Designing a minibinder against Escallonia rubra ADP-ribosyl cyclase/cyclic ADP-ribose hydrolase

The chemical problem at this site was to cover a patch of aliphatic and aromatic side chains, spread over strands and a helix, while accommodating the charged and polar groups around it. The target was ADP-ribosyl cyclase/cyclic ADP-ribose hydrolase from Escallonia rubra, and the binder was a 65-residue design that met it with two helices. All structures and outcomes here were computed, and none came from an assay.

Target sequence: MAASSSSTPPRWVYDVFLSFRGEDTRKNFVDHLYEALVARNIHTFKDDENLERGSSISPELLKAIEGSRFAIVIFSQNYASSSWCLDELVKIIECKNLGGLTTVLPVFYHVDPSDVRKQTGSFAKALEYHDRSKVSSWRQALTEAANTSGWDVKTLANG

Starting binder: MIIEIIREPLEALRRMIDALEELAEEDGLSDEDKEVIEQFLAQFQAAYDNVERQLEALEEEARRQ

Here is the predicted structure of the unmutated complex.
Amino acid sequence: MAASSSSTPPRWVYDVFLSFRGEDTRKNFVDHLYEALVARNIHTFKDDENLERGSSISPELLKAIEGSRFAIVIFSQNYASSSWCLDELVKIIECKNLGGLTTVLPVFYHVDPSDVRKQTGSFAKALEYHDRSKVSSWRQALTEAANTSGWDVKTLANG
Amino acid sequence: MIIEIIREPLEALRRMIDALEELAEEDGLSDEDKEVIEQFLAQFQAAYDNVERQLEALEEEARRQ
Repeated sequence: MAASSSSTPPRWVYDVFLSFRGEDTRKNFVDHLYEALVARNIHTFKDDENLERGSSISPELLKAIEGSRFAIVIFSQNYASSSWCLDELVKIIECKNLGGLTTVLPVFYHVDPSDVRKQTGSFAKALEYHDRSKVSSWRQALTEAANTSGWDVKTLANG
Repeated sequence: MIIEIIREPLEALRRMIDALEELAEEDGLSDEDKEVIEQFLAQFQAAYDNVERQLEALEEEARRQ
């Protein structure tokens, strides 16, 4: 009797996961991006309720990342000032590398892409303030996300 | 085969590009923010075009056989 029932959840709950620093971007950029995507029936996760500072990523947020086809990561001046954003980024990159997310799409919102890739400028300063135990993994995730730029048939087919 | 598997994701990607093109014309965004969207769109379009070329080459190869 299970043949006609969808007992398996859809592979993706969202088409797009938006990773961003609300302080820098929400009202001026991210809300407009979100509305443009939704207007085109692109199911998009935007965490508007993040009032936490330094909090661990909730199981619900991790589930949203795991259930998203694409991640748009909006790098801004204070993105790396949030250990929460950095932990989120590590999870996004982990999901991509395990074949979950099809790809990561970086947006460099008024920041130099090389500063993200090499953790210089505001990114270097931000990382100095954080717990050193995670800095290596955060640096790796920043570099990997900033270097994600190409699409190919294999990447799309895996998604 | 591979062509069929990537067609739906490629169509989804096309919708994202269309959304970004509309956003690049959004009156509510500053000129500086529109420039950010234009840069993202250009990179995105270049990546999309590359996949399309790869798909076309696979289709041509299939026809020759």

Each trial was compared with the parent sequence, meaning the best design up to that point. Swaps were always in the binder, and the residues they touched belonged to the target.

1. F40M replaced a phenylalanine in the binder's second helix that lay against target Ile72, Leu105 and Val107. The swap was expected to enhance affinity and was kept. Met40 held on to Val107 and reached target Phe29 and Leu33 in place of the other two, while contacts along the binder's first helix shifted. A flexible hydrophobic chain probably fitted between the target's helix and strands better than a rigid ring.

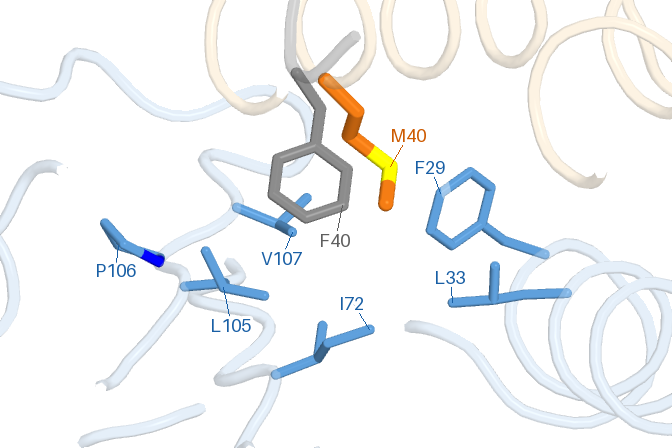
F40M, with the old side chain in gray, the new one in orange, and target residues including Phe29, Leu33 and Val107 in blue. Here and below, any dashes link polar atoms that lie close in one sampled model; some don't hold up in repeat predictions, and the text doesn't count them.

2. E22A removed a first-helix salt bridge to target Arg40, and L29I altered a loop residue resting on target His32. The prediction was essentially unchanged, so the parent sequence stayed. Ala22 only grazed Arg40, while Ile29 still met His32. The salt bridge seemed dispensable, as exposed ion pairs often are.

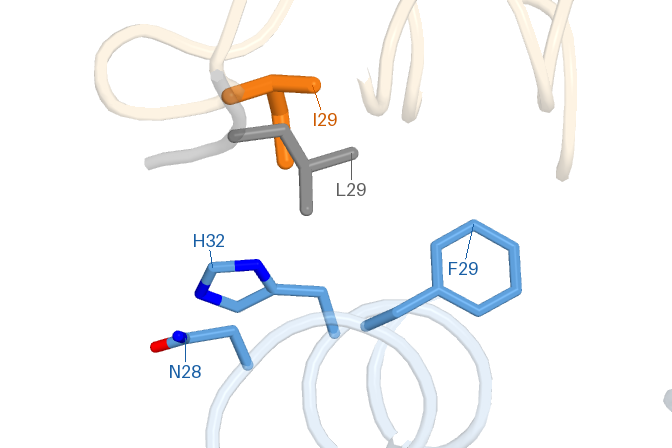
L29I beside target Asn28, Phe29 and His32.

3. V51S and Q54E changed the second helix, where Val51 touched target Gly150 and Trp151, and Gln54 hydrogen-bonded to the backbone of Trp151 and Val153. The pair came out level in the prediction and was dropped. Ser51 still touched Trp151, and Glu54 kept the bond to Val153 despite sitting near the like charge of target Asp152. This end of the interface appeared tolerant.

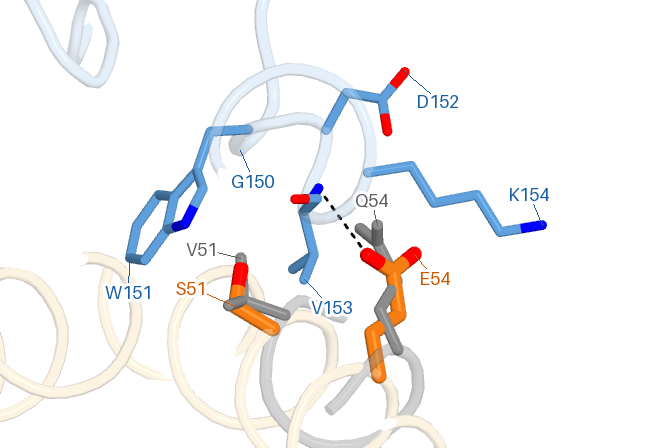
V51S and Q54E with the target stretch from Gly150 to Lys154.

4. A12S added a hydroxyl to a first-helix alanine that sat on target Phe70. Predicted affinity hardly moved, and the swap was not kept. Ser12 made only glancing contact with target Asp15, Arg69 and Phe70, apparently finding no firm partner.

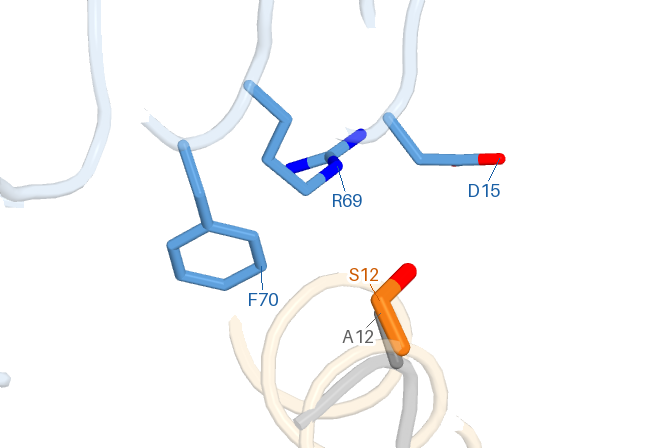
A12S near target Asp15, Arg69 and Phe70.

5. L23T and L58A shortened two binder leucines. Leu23 lay against target His32, Leu33 and Ala36, whereas Leu58 just brushed Val153. The result was a poorer predicted binder and was discarded. Thr23 scarcely reached His32 and Ala36, and Ala58 had no lasting contact. Lost hydrophobic cover at position 23 was the likelier cause, although the swaps were not separated.

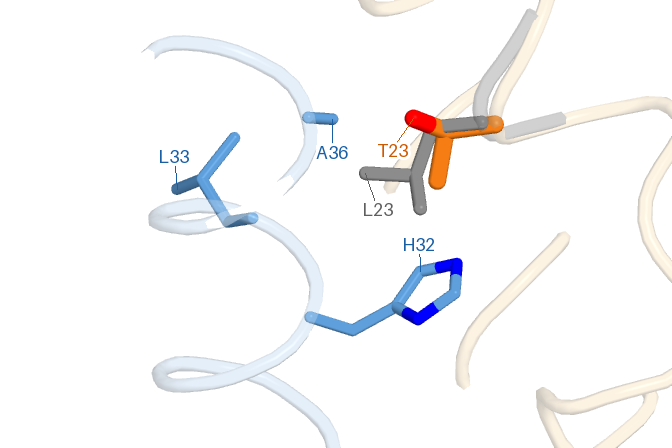
L23T facing target His32, Leu33 and Ala36.

6. E8Q neutralized the salt-bridge partner of target Arg69, and V36G removed a side chain touching target Phe29, Tyr109 and His110. The prediction stayed about the same, and neither was retained. Both new residues made only faint contact, but binder Gln39 gained packing and a backbone hydrogen bond with target Phe108, which may have offset the losses.

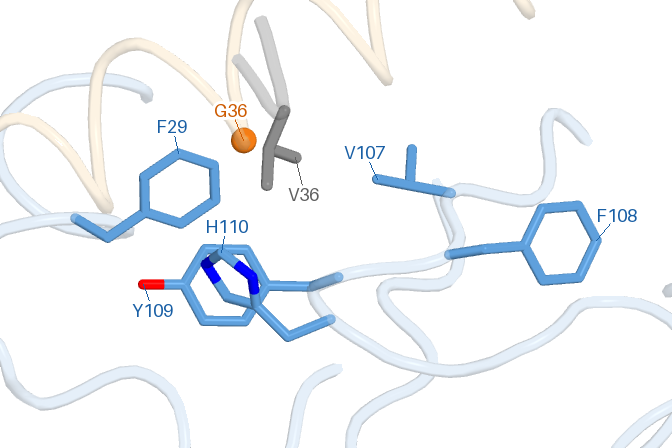
V36G with target Phe29, Phe108, Tyr109 and His110.

7. E22Y put an aromatic ring in place of the glutamate paired with target Arg40. No real change in affinity was expected, so Glu22 remained. Tyr22 lay against Arg40, again suggesting that this position did not need a negative charge.

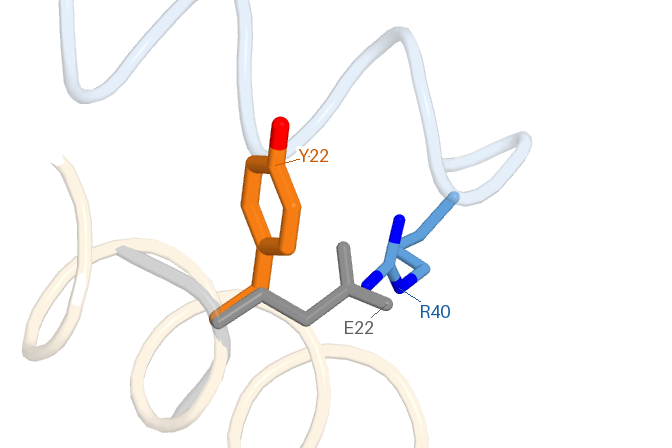
E22Y next to target Arg40.

8. R15K changed a first-helix arginine that formed a salt bridge with target Asp15 and leaned on Ile42. It tied with the parent sequence in the prediction and was left out. Lys15 kept the Ile42 contact without the salt bridge, so the aliphatic stem may have been the more useful part.

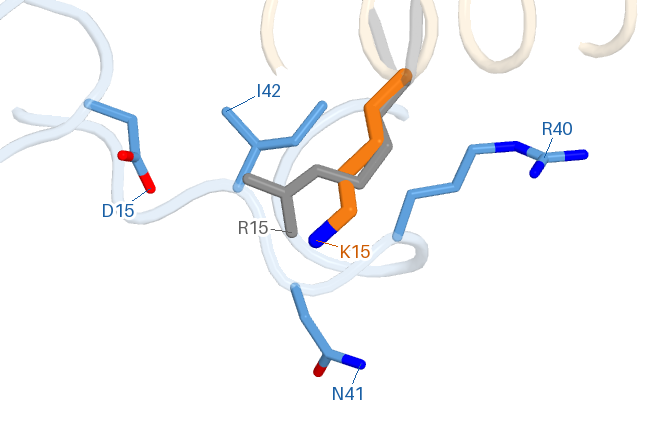
R15K among target Asp15, Arg40, Asn41 and Ile42.

9. A19L enlarged an alanine tucked against target Leu37 and Arg40, and Q43E replaced a glutamine hydrogen-bonded to the backbone of target Pro106. This design came out far behind in the prediction and was rejected. It could not be placed reliably on the target, so its contacts were unknown. Leucine may have crowded the target helix, and glutamate cannot normally donate a hydrogen bond to a backbone carbonyl. Either swap could have been responsible.

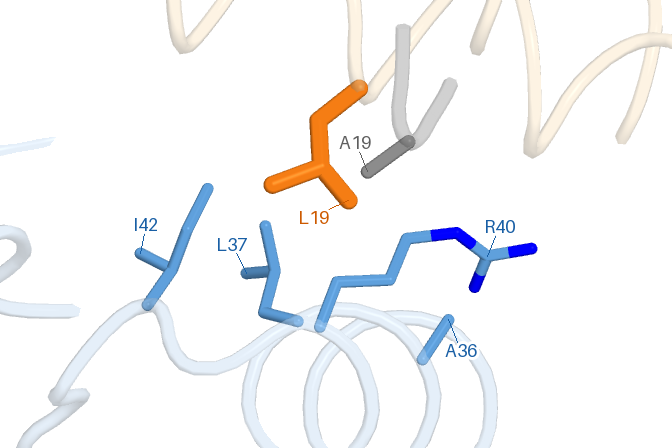
A19L with target Ala36, Leu37, Arg40 and Ile42.

10. P9N replaced a first-helix proline touching target Thr102 and Trp151, and G28K added a side chain to a loop position that skimmed target His32. Together they gave a better predicted binder, which became the parent sequence. Asn9 hydrogen-bonded to target Arg69 and met Phe70, while Lys28 rested on His32. The new contacts or a more regular helix without proline could have helped, but neither swap was tried alone.

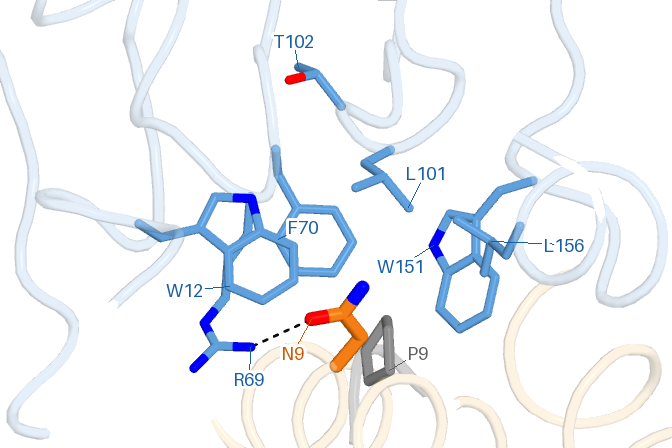
P9N amid target residues including Arg69, Phe70, Thr102 and Trp151.

11. V36Y enlarged the valine on target Phe29, Tyr109 and His110, and Q54F replaced the glutamine bonded to the backbone of target Val153. The pair was expected to reduce affinity and was set aside. Tyr36 added contacts with target Val107 and Phe108 and hydrogen-bonded to His110, while Phe54 touched Val153 without the bond. Binder Glu8 also lost its salt bridge. Those losses, or strain from the larger rings, may have outweighed the gains.

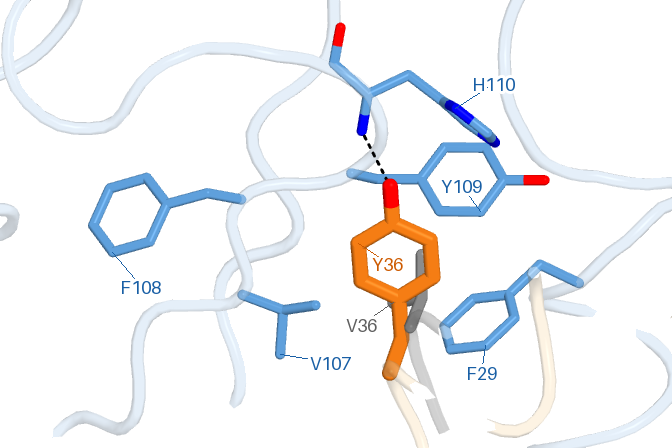
V36Y beside target Phe29 and the stretch from Val107 to His110.

12. A12I enlarged an alanine that by now only grazed target Arg69 and Phe70, and V51K replaced a valine on target Trp151 and Val153. The design came out ahead in the prediction, and both swaps were carried forward. Ile12 settled against target Asp15 and Phe70, its binder neighbor Leu13 also met Phe70, and Lys51 hydrogen-bonded to target Thr103. Fuller burial of Phe70, which serine at position 12 had not offered, was a plausible contributor.

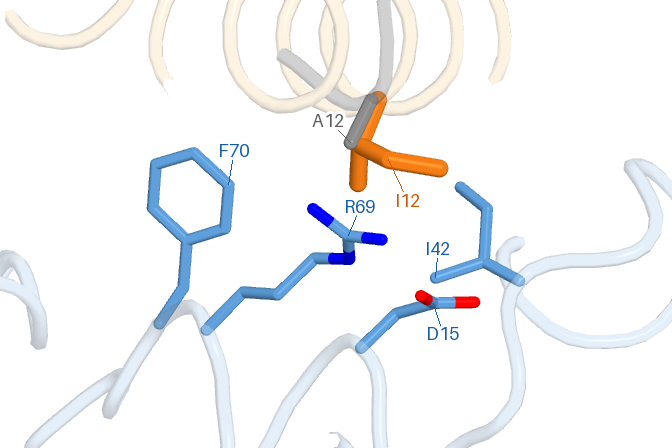
A12I with target Asp15, Ile42, Arg69 and Phe70.

13. A19F put a ring where alanine met target Ala36, Leu37 and Arg40, and I37M changed a residue lying on target Phe29. The variant fell behind in the prediction and was not kept. Met37 still touched Phe29, and Phe19 additionally reached target Ile42, but binder Arg15 lost Ile42 and binder Asp18 lost its salt bridge to Arg40. As in trial 9, bulk at position 19 was a suspect, though again it came with another swap.

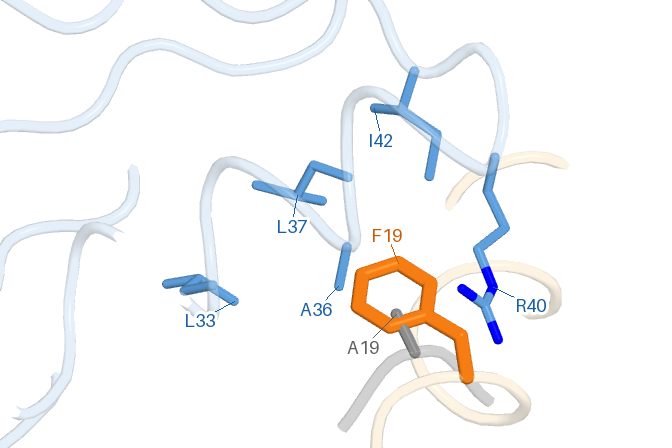
A19F facing target Ala36, Leu37, Arg40 and Ile42.

14. A46L lengthened a second-helix alanine that had no consistent target contact. The predicted effect was negligible, and the parent sequence stood. Leu46 reached target Trp151, a contact perhaps too peripheral to matter.

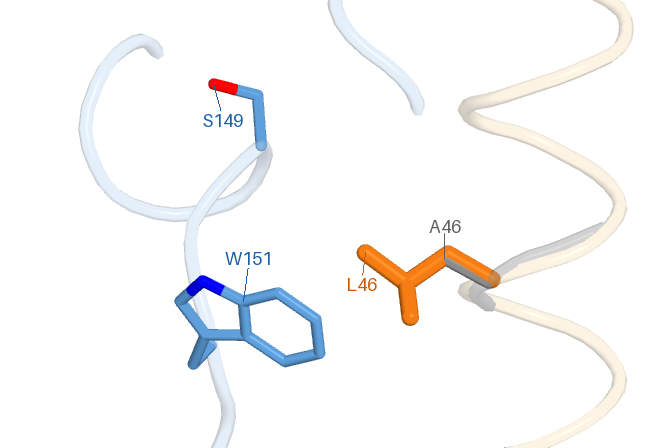
A46L near target Ser149 and Trp151.

15. N9E replaced the asparagine that bonded to target Arg69 and touched Phe70. It was a comparable predicted binder and was not adopted. Glu9 kept Phe70 but lost the hydrogen bond, while binder Asp33 gained a salt bridge to target Arg26. The bond from Asn9 therefore looked nonessential.

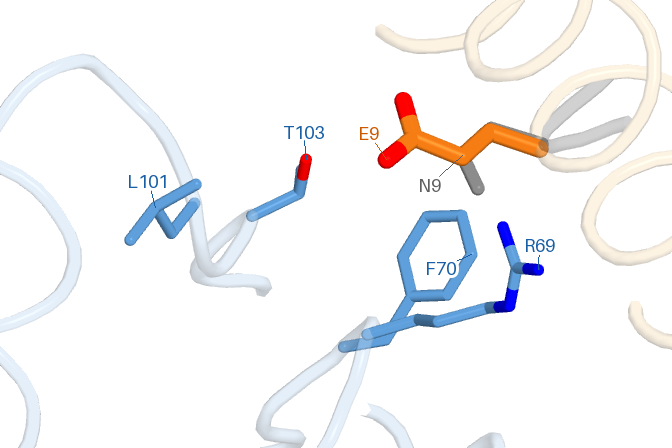
N9E with target Arg69, Phe70, Leu101 and Thr103.

16. K51E reversed the charge of the lysine bonded to target Thr103. Affinity was expected to stay about the same, and Lys51 remained. Glu51 lost that bond and merely brushed target Thr102. This indifference pointed to Ile12 as the likelier source of the gain in trial 12.

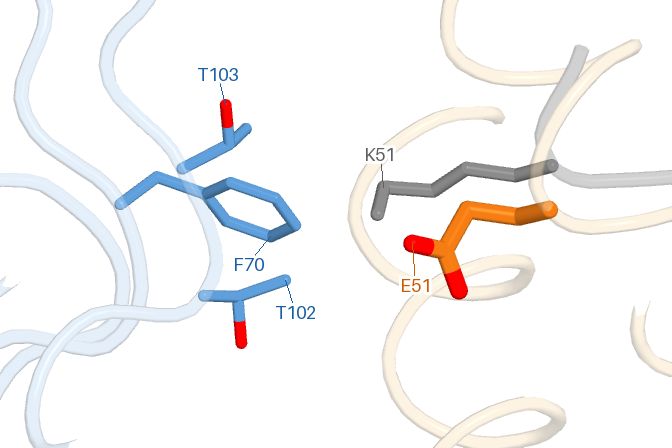
K51E beside target Phe70, Thr102 and Thr103.

17. E8R reversed the charge paired with target Arg69, and N9H replaced the asparagine contacting Arg69 and Phe70. The two finished even with the parent sequence in the prediction and were dropped. Arg8 sat close to the like-charged Arg69, while His9 touched target Trp12, Arg69 and Phe70 and bonded to the backbone of Arg69 and Leu101. Repulsion and added contact may have cancelled, or both may have mattered little.

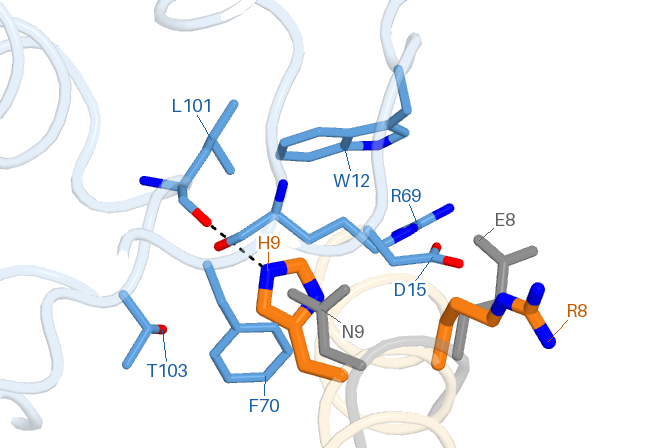
E8R and N9H among target Trp12, Arg69, Phe70 and Leu101.

18. A47Q extended a second-helix alanine that scarcely reached target Leu105. The prediction showed no clear difference, so alanine stayed. Gln47 did rest on Leu105, but a polar amide probably gained little from a hydrophobic partner.

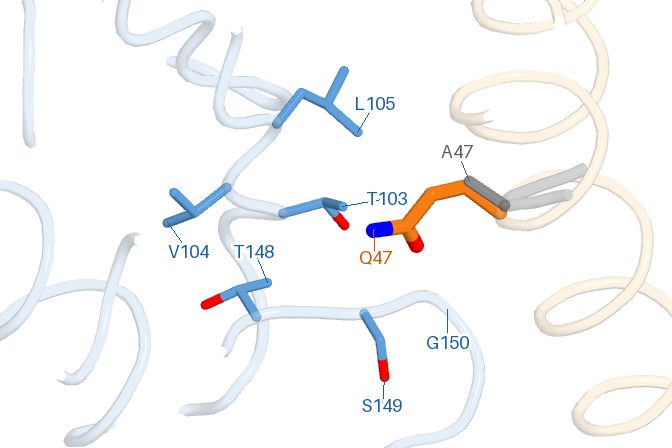
A47Q near target residues including Thr103, Leu105 and Ser149.

19. D33S shortened an aspartate that touched target Phe29 and Tyr109 and hydrogen-bonded to Tyr109 and His110, while F44Y added a hydroxyl to the ring on target Ile72 and Leu105. The combination was expected to reduce affinity and was discarded. Ser33 kept only the bond to Tyr109, Tyr44 traded Ile72 for target Trp151, and binder Gln43 lost its bond to Pro106. A weakened polar anchor or a hydroxyl in a hydrophobic spot could each explain the result.

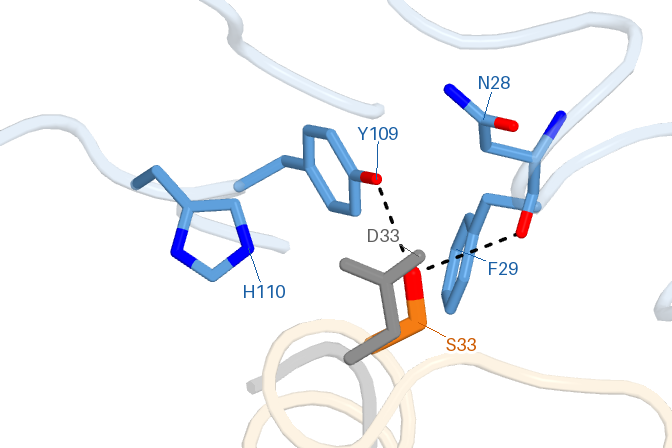
D33S beside target Asn28, Phe29, Tyr109 and His110.

The best design was the one from trial 12, carrying P9N, A12I, G28K, F40M and V51K. It was a far better predicted binder than the start, and its interface was modelled with confidence.

Final binder: MIIEIIRENLEILRRMIDALEELAEEDKLSDEDKEVIEQMLAQFQAAYDNKERQLEALEEEARRQ

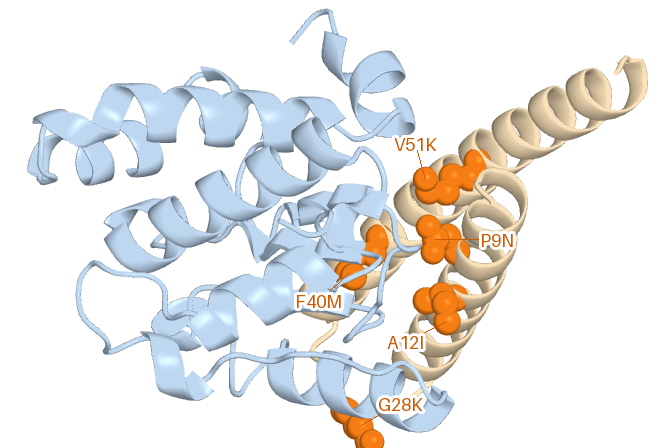
The whole final complex, with the target in pale blue, the binder in pale orange, and side chains that differ from the start as orange spheres.

For this target, the predictions favored hydrophobic side chains sized to their places. On the binder's first helix, Ile12, Leu13 and Met16 covered target Phe70, a small Ala19 fitted against target Ala36 and Leu37, and Leu23 lay on target His32. On the second helix, Val36 and Ile37 covered target Phe29, and Phe44 sat on target Ile72 and Leu105. Flexible Met40, spanning target Phe29, Leu33 and Val107, was the only gain traced to a single swap.

Among polar contacts, the predictions favored keeping binder Asp33 against target Tyr109 and His110, and binder Gln43 against the backbone of target Pro106. Binder positions 8, 22 and 51 tolerated changes of charge, and extra contact from positions 46 and 47 brought no predicted benefit. The changes to avoid, all inferred from paired swaps, were bulk at binder position 19, a short polar residue at 23, an acid at 43, aromatic rings at 36 and 54 together, and serine at 33 combined with tyrosine at 44.